The target was an RHS repeat-associated core domain protein from Gammaproteobacteria.

Target sequence: MASSAANATHITYQGIDSKTGKPYIGYASMQGNKTGAEVLKYRYGGDYSRFAGGAPEVLYTGHGQAGKDTARGLEQLRFEQLGKLEGTANKQNPVGVGNARNKEYIAAADSHLEKQSLSKSTSGPLCNCKPTK

Starting minibinder sequence: DILRRLERHPDVAAAAAREYRRRHPGNPSAQRLLADLSSADGDPAELEHAFSNLEDSDPALFDVVVEAVRRQ

The predicted pose of the binder on its target:
């Protein structure tokens, strides 16, 4: 009956809040198999006036529960990187340490970032960096 | 989907939280939701965070809020 993360597309996005000039880091979702742009348009109705420079940047698009876990984790990691409540236009901590799913969200985001880094590094000659024991 | 319904009815969610608080006066989740809804001030992106965090932290109250909104 209730919709689940399994049937939704999830995004992490970032823009500059036009009111404060600070970054805003966000999460949104939409039922179905959608593009990141479609989810963002569904969230804002195409009205991006709250953001300086127009539509915010979609940082991640994922589907299903794994996509939600990754999107929420990336949202939290980016929020912290940007200086938390003081460094952002966010009014609330997206996923605090008291959230029961915090560790799962952060682990999914870390895994995603690691895969992203490995994908880029396989094109370089640095593969012999393994230390001896 | 249910999160989009919830964000369209923050007043119904707040009323449900206040009723729940009357029945469970020491429950920090109801007061936290009320504060988050006030801080969000109708911003759909902040409302989505508030409801997602409620779902994670107090599923029983989340279900109460969802049911109240579904009656709309």
């Amino acid at each position: 009956m209730a919709s689940s993360a399994a049937n939704a597309t999830h995004i992490t996005y970032q823009g500059i809040d036009s009111k404060t000039g600070k970054p805003y880091i966000g999460y949104a979702s939409m039922q179905g198999n959608k593009t990141g742009a479609e989810v963002l348009k569904y969230r804002y109705g195409g009205d991006y006036s709250r953001f300086a420079g127009g539509a915010p940047e979609v940082l991640y698009t994922g589907h299903g529960q794994a996509g939600k876990d990754t999107a929420r984790g990336l949202e939290q990691l980016r929020f912290e990187q940007l200086g938390k409540l003081e460094g952002t236009a966010n009014k609330q901590n997206p996923v605090g340490v008291g959230n029961a799913r915090n560790k799962e969200y952060i682990a999914a985001a870390d895994s995603h970032l690691e895969k992203q880094s490995l994908s880029k590094s396989t094109s370089g000659p640095l593969c012999n960096c393994k230390p001896t024991k | 989907d249910i999160l989009r319904r919830l964000e369209r009815h923050p007043d119904v969610a707040a009323a449900a939280a206040r009723e729940y608080r009357r029945r469970h006066p020491g429950n920090p989740s109801a007061q936290r939701l009320l504060a988050d809804l006030s801080s969000a001030d109708g911003d759909p992106a902040e409302l989505e965070h508030a409801f997602s965090n409620l779902e994670d932290s107090d599923p029983a109250l989340f279900d109460v809020v969802v049911e109240a909104v579904r009656r709309q």

No affinities were measured for this work, and every structure and binding outcome described is a prediction.

## Mutant 1: Asp36Ala

Asp36, in the binder's third helix, rested against the target's Gln92. When it was shortened to alanine, computed binding went up, and the mutant became the working design. Ala36 only grazed Gln92, so the gain may have come from removing a carboxylate that had no charged partner.

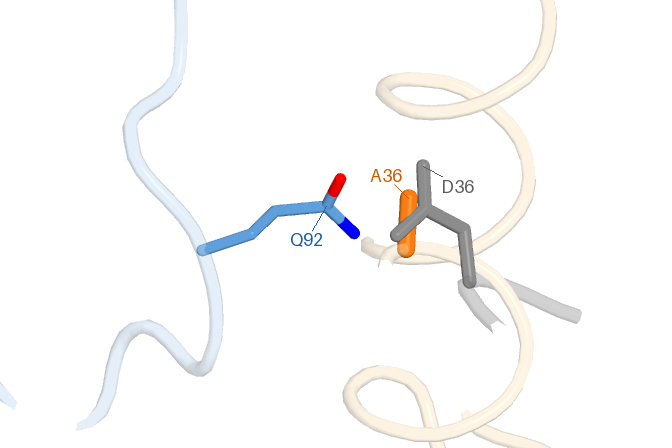
Asp36Ala beside the target's Gln92, with the old side chain in gray, the new one in orange and the target in blue. The close-ups each come from a single predicted structure, whose polar contacts are dashed; the discussion ignores those that don't recur across predictions.

## Mutant 2: Arg32Thr and His49Phe

The binder's Arg32, in helix 3, brushed the target's Gly98, while His49, in helix 4, hydrogen-bonded to target Glu75 and lay against Gln92 and Pro94. With both replaced, the binder was less likely to bind, by the model, and the mutations were dropped. Thr32 made no lasting contact. Phe49 packed against target Tyr24, Gly26, Glu75 and Pro94, but a nonpolar ring may have been a poor neighbor for the glutamate.

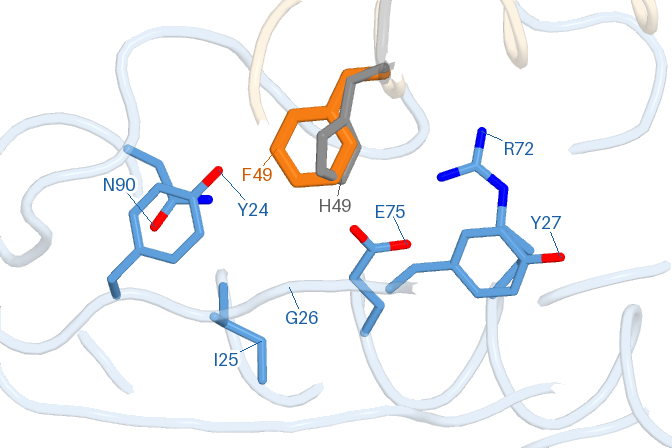
His49Phe among target residues including Tyr24, Gly26 and Glu75.

## Mutant 3: Glu48Gln and Asp56Leu

Both mutations removed acids from helix 4. Glu48 had formed a salt bridge with the target's Arg43, and Asp56 had paired with target Arg72 and hydrogen-bonded to Asn99 and Tyr105. Computed binding went down sharply. The mutant could not be placed reliably, plausibly because both arginines had lost a partner.

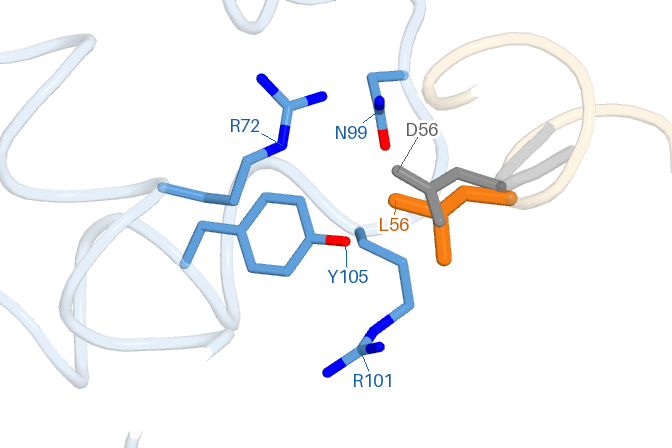
Asp56Leu overlaid on the earlier design's pose, near target Arg72, Asn99, Arg101 and Tyr105.

## Mutant 4: Ala36Leu

Leucine replaced the binder's Ala36, which lightly touched target Gln92. This single mutation left the binder far less likely to bind, by the model, with no dependable pose. The similarly sized aspartate had been accommodated, so leucine's hydrophobicity or shape was a likelier cause than size alone.

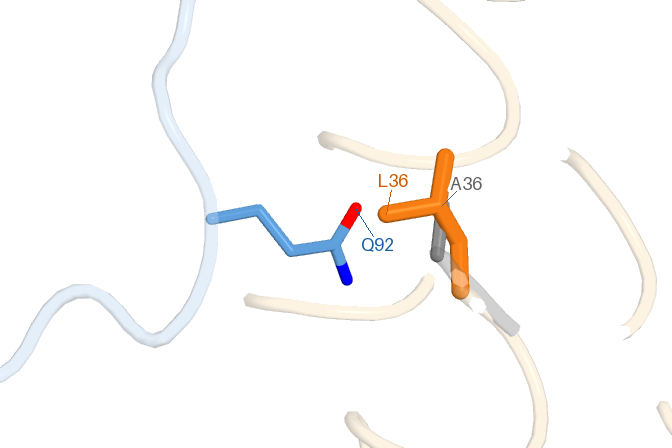
Ala36Leu next to target Gln92.

## Mutant 5: Ser39Arg and Asn53Asp

Ser39, in helix 3, skimmed the target's Lys91. Asn53, in helix 4, hydrogen-bonded to target Arg72, Asn99 and the backbone of Pro94. Computed binding went up substantially, and both mutations entered the working design.

Arg39 lay against target Gln92, while Asp53 formed a salt bridge with Arg72 and kept the bond to Asn99. The binder's Glu48 also settled against target Tyr27 and Ala28, although Ala45 and Glu46 gave up some contacts. The new charge pair offered a plausible explanation, but neither mutation was tested alone.

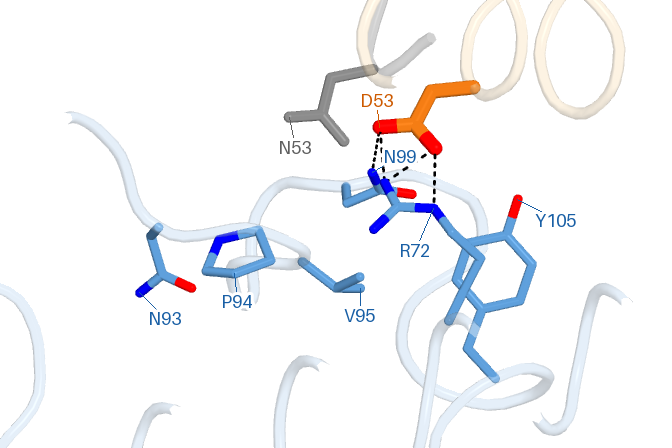
Asn53Asp with target Arg72, Pro94, Val95 and Asn99.

## Mutant 6: Ala36Thr and Glu55Tyr

The binder's Ala36 sat at the edge of target Gln92, and Glu55, in helix 4, hydrogen-bonded to the side chain and backbone of target Ser4. Replacing both sent computed binding steeply down. No credible complex emerged. Tyrosine may have been unable to reproduce the bonds to Ser4, or the branched threonine may have fitted poorly.

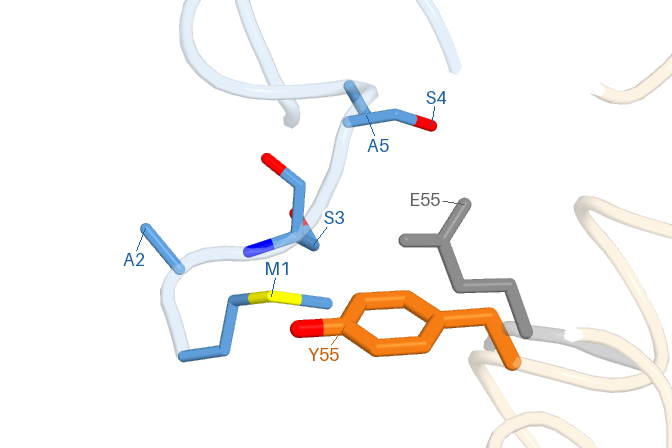
Glu55Tyr superimposed on the earlier design's pose, beside target Met1 to Ala5.

## Mutant 7: Arg32His and His49Asn

The binder's Arg32 grazed target Gly98 and Ala100, and His49 lay against target Tyr27 and Arg72 while hydrogen-bonding to Glu75. By the model, this mutant was more likely to bind, and it became the working design. His32 had no persistent partner, and Asn49 preserved those histidine contacts. A compact amide may have suited this polar site, though the contacts did not reveal which mutation helped.

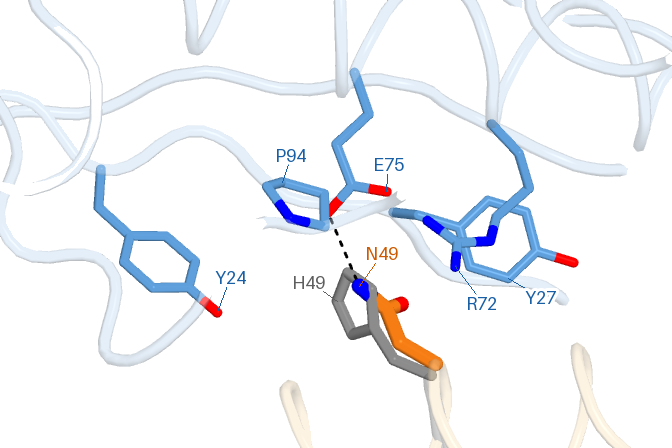
His49Asn near target Tyr27, Arg72 and Glu75.

## Mutant 8: Asp1Pro

The binder's first residue, Asp1, rested on target Tyr42 and hydrogen-bonded to it. With proline there, computed binding stayed about level, and the aspartate was retained. Pro1 only brushed target Gln31 and Tyr42, suggesting that the terminal hydrogen bond contributed little.

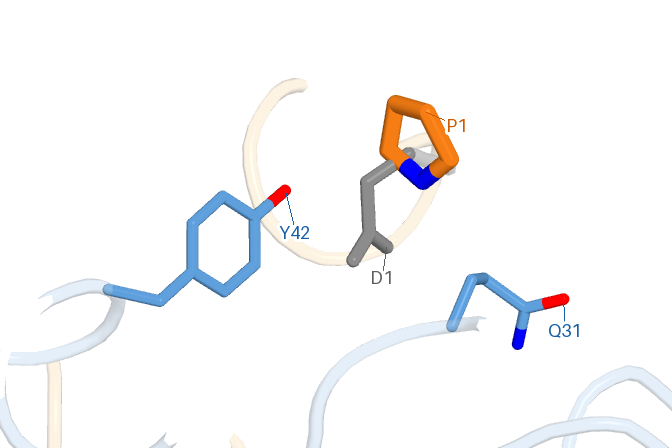
Asp1Pro beside target Gln31 and Tyr42.

## Mutant 9: Leu3Tyr, Ala35Glu and Asp63Glu

Leu3, in helix 1, lightly touched target Ser4 and Ser29, whereas Ala35 in helix 3 and Asp63 in helix 5 had no regular contact with the target. Computed binding went up, and all three mutations were carried forward. Tyr3 skimmed target Ser4 and Lys68, Glu63 grazed Met1, and Glu35 remained unengaged. The binder's Asn49 lost its packing against target Tyr27. These marginal changes did not explain the gain.

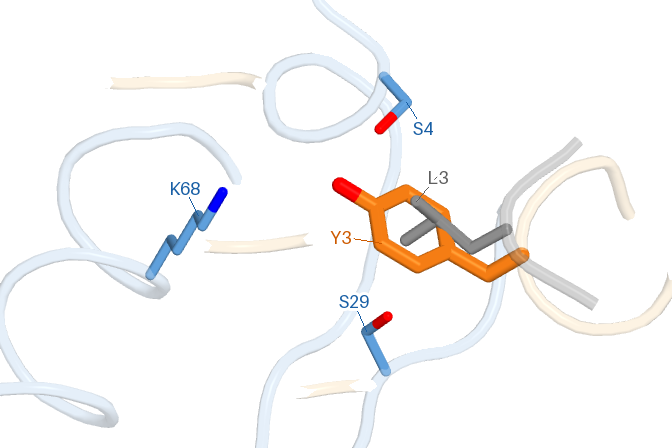
Leu3Tyr near target Ser4, Ser29 and Lys68.

## Mutant 10: Arg4Gln and Asn49Gln

Arg4, in helix 1, hydrogen-bonded to the backbone of target Ser29 and lay against Tyr42 and the like-charged Arg43. The binder's Asn49 bonded to target Glu75. The double mutant was about as likely to bind, by the model, and was not adopted. Gln4 bonded to the backbone of target Tyr42, and Gln49 exchanged the Glu75 bond for packing on Pro94. Either that bond was dispensable, or relief of the repulsion between arginines offset its loss.

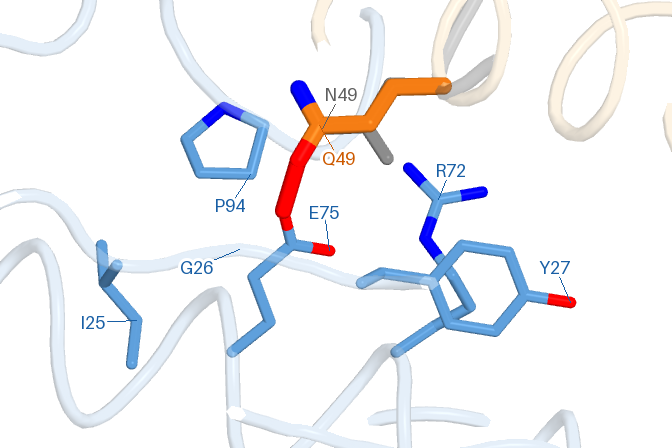
Asn49Gln among target Tyr27, Arg72, Glu75 and Pro94.

## Mutant 11: Ala40Arg and Glu48Ile

Ala40, in helix 3, brushed target Lys91 and Gln92. The binder's Glu48 paired with target Arg43, hydrogen-bonded to Ser29 and packed against Tyr27 and Ala28. Computed binding went down markedly. Arg40 found no stable partner, and Ile48 merely leaned on target Arg43. Loss of the glutamate's polar network was the likely cost, although an added positive charge near target Lys91 could have contributed.

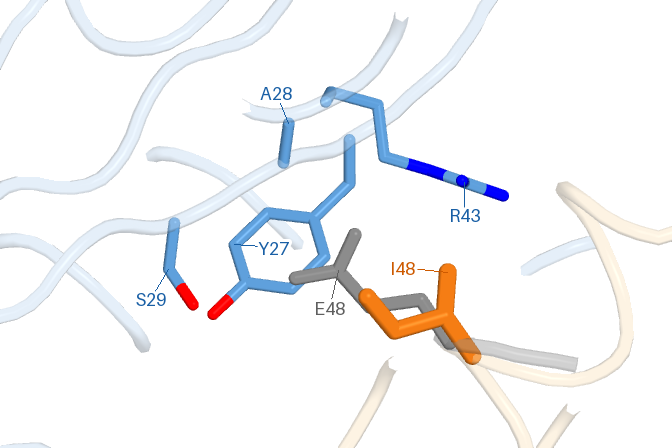
Glu48Ile with target Tyr27, Ala28, Ser29 and Arg43.

## Mutant 12: Glu7Trp and Asp56Gln

Glu7, in helix 1, formed a salt bridge with target Arg43. The binder's Asp56 by now paired with target Lys68, lay against Arg101 and bonded to Tyr105, close to the acidic Asp69. The model rated this mutant much less likely to bind and gave it no trustworthy pose. Neutralizing position 56 between basic residues may have been responsible, as may the bulk of tryptophan.

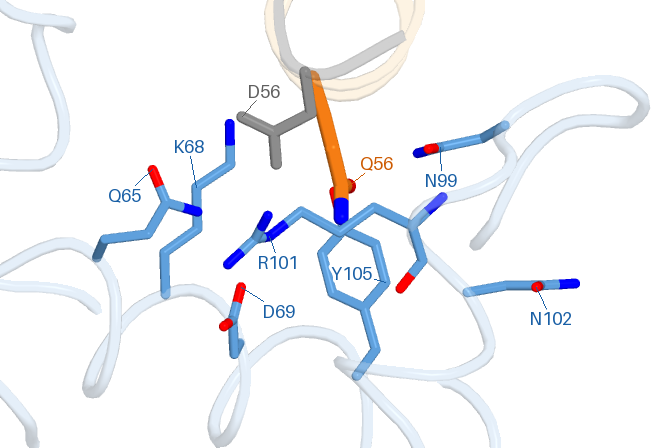
Asp56Gln laid over the earlier design's pose, near target Lys68, Asp69, Arg101 and Tyr105.

## Mutant 13: Arg39Leu, Ser52Asp and Asp53Asn

The binder's Arg39 rested on target Gln92. In helix 4, Ser52 hydrogen-bonded to target Lys68 and Arg72, and Asp53 paired with Arg72 while bonding to Asn99 and the Gly96 backbone. Computed binding went down, leaving the working design unchanged.

Leu39 still touched target Gln92, Asp52 formed salt bridges with Lys68 and Arg72, and Asn53 hydrogen-bonded to Arg72, Asn99 and the Pro94 backbone. However, the binder's Glu48 lost its hold on target Ala28 and Ser29. Moving the charge by one position may have shifted the helix, at a cost the new salt bridges did not repay.

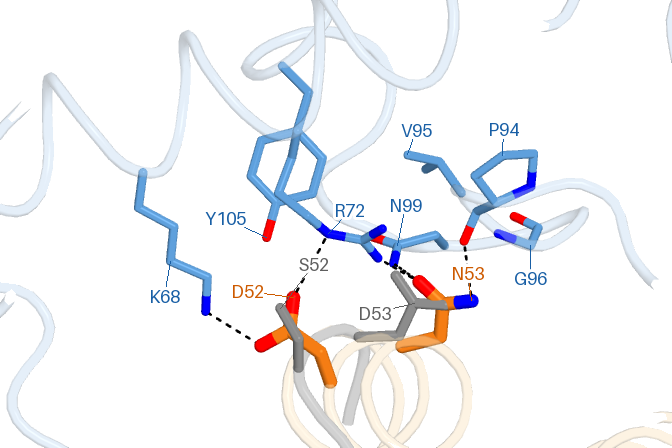
Asp53Asn and Ser52Asp with target Lys68, Arg72, Pro94 and Asn99.

## Mutant 14: Glu48Asp and Asp53His

The binder's Glu48 linked target Ser29 and Arg43, and Asp53 linked Arg72 and Asn99. Mutating both made the design far less likely to bind, by the model. Asp48 scarcely reached target Tyr27 and Arg43, and His53 only rested against Asn99. Both salt bridges were gone, and since Asp48 was still acidic, this position appeared to need reach as well as charge.

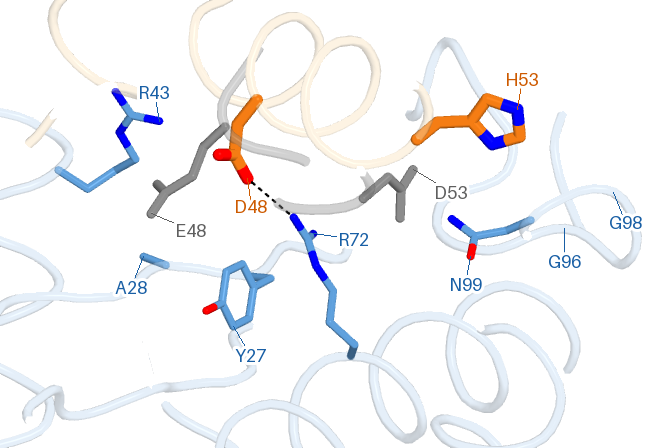
Asp53His and Glu48Asp with target Tyr27, Arg43, Arg72 and Asn99.

## Mutant 15: Arg39Glu, Ala40Ile and Ser52Ile

The binder's Arg39 and Ala40 faced the target loop carrying Lys91 and Gln92, and Ser52 hydrogen-bonded to target Lys68 and Arg72. Computed binding went down heavily, and the placement of the binder became uncertain. Isoleucine lacked serine's hydroxyl and may have crowded the helix, but the effects of the three mutations could not be separated.

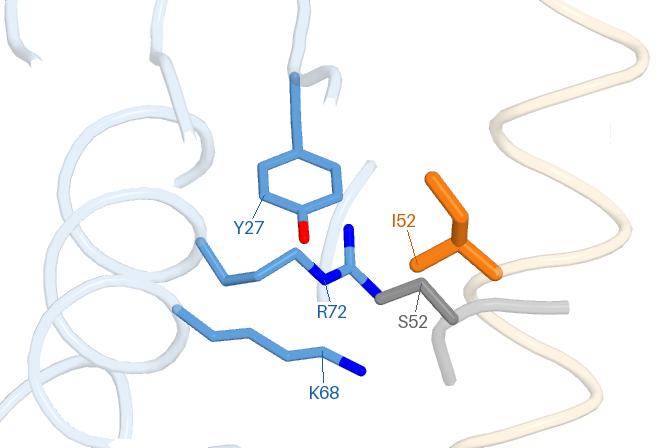
Ser52Ile beside target Tyr27, Lys68 and Arg72.

## Mutant 16: Arg4Ile, Asp43Thr and Asp53Ser

The binder's Arg4 contacted target Ser29, Tyr42 and Arg43. Its Asp43, in the loop before helix 4, formed salt bridges with target Arg50 and Lys91, and its Asp53 paired with target Arg72. By the model, the triple mutant was much less likely to bind. It had no convincing pose, probably reflecting the removal of acids from separate basic sites.

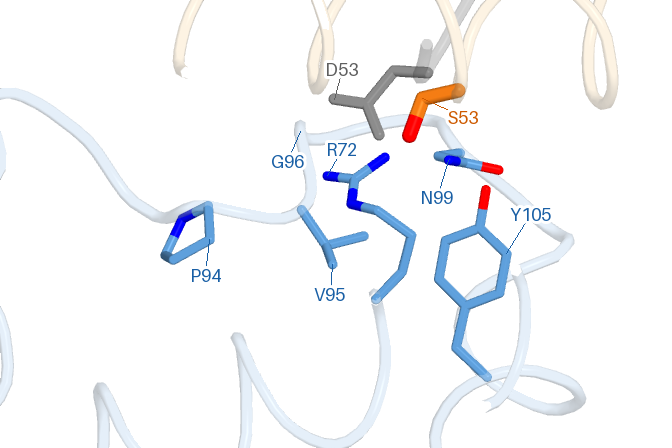
Asp53Ser overlaid on the earlier design's pose, near target Arg72, Val95, Gly96 and Asn99.

## Mutant 17: Tyr3Ala and Glu7Arg

The binder's Tyr3 grazed target Ser4 and Lys68, and Glu7 paired with target Arg43. Computed binding was essentially unchanged, and neither mutation was kept. Ala3 had no sustained contact. Arg7 placed a positive charge near target Arg43, while the binder's Arg4 lost contact with that residue, possibly offsetting the repulsion. The Glu7 salt bridge thus appeared dispensable.

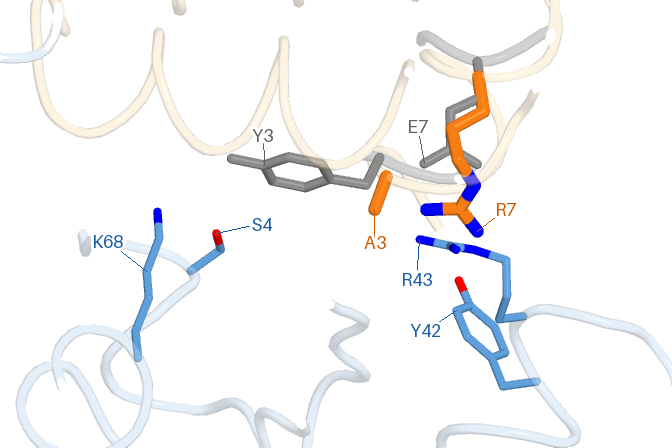
Glu7Arg and Tyr3Ala with target Ser4, Tyr42, Arg43 and Lys68.

## The final design

Mutant 9 was the best design overall. It carried Leu3Tyr, Arg32His, Ala35Glu, Asp36Ala, Ser39Arg, His49Asn, Asn53Asp and Asp63Glu. Its interface was modelled with confidence, and it was far more likely to bind, by the model, than the starting design.

Final sequence: DIYRRLERHPDVAAAAAREYRRRHPGNPSAQHLLEALSRADGDPAELENAFSDLEDSDPALFEVVVEAVRRQ

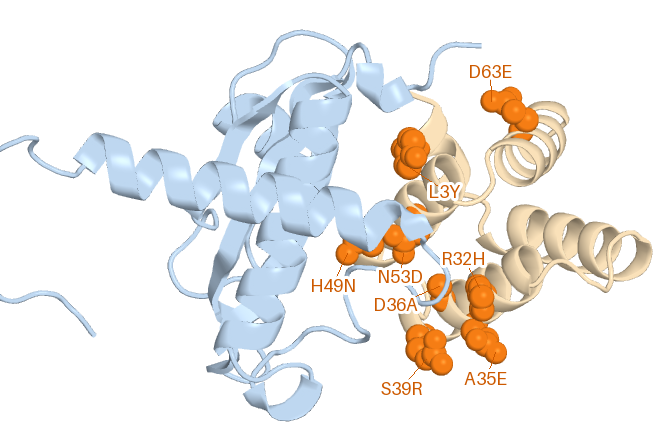
The final complex, with the target in pale blue, the binder in pale orange and side chains that differ from the start as orange spheres.

The predictions favored a polar, acidic helix 4 set against the target's basic residues. Its main anchors were a full-length glutamate at binder position 48 for target Arg43 and Ser29, and aspartates at 53 for Arg72 and at 56 for Lys68. The binder's Asp43 engaged target Arg50 and Lys91, Glu46 bonded to Tyr24 and Gln92, and Glu55 bonded to Ser4. The favored design also had small polar residues at 49 and 52, with alanine at 36 and arginine at 39 facing target Gln92. Binder positions 1, 3 and 7 appeared more permissive.

Most of these preferences were inferred from combined mutations. With that reservation, the predictions argued against neutralizing the acids of helix 4, shortening Glu48, placing leucine at 36, or putting bulky nonpolar side chains in place of the binder's hydrogen-bonding residues along helix 4.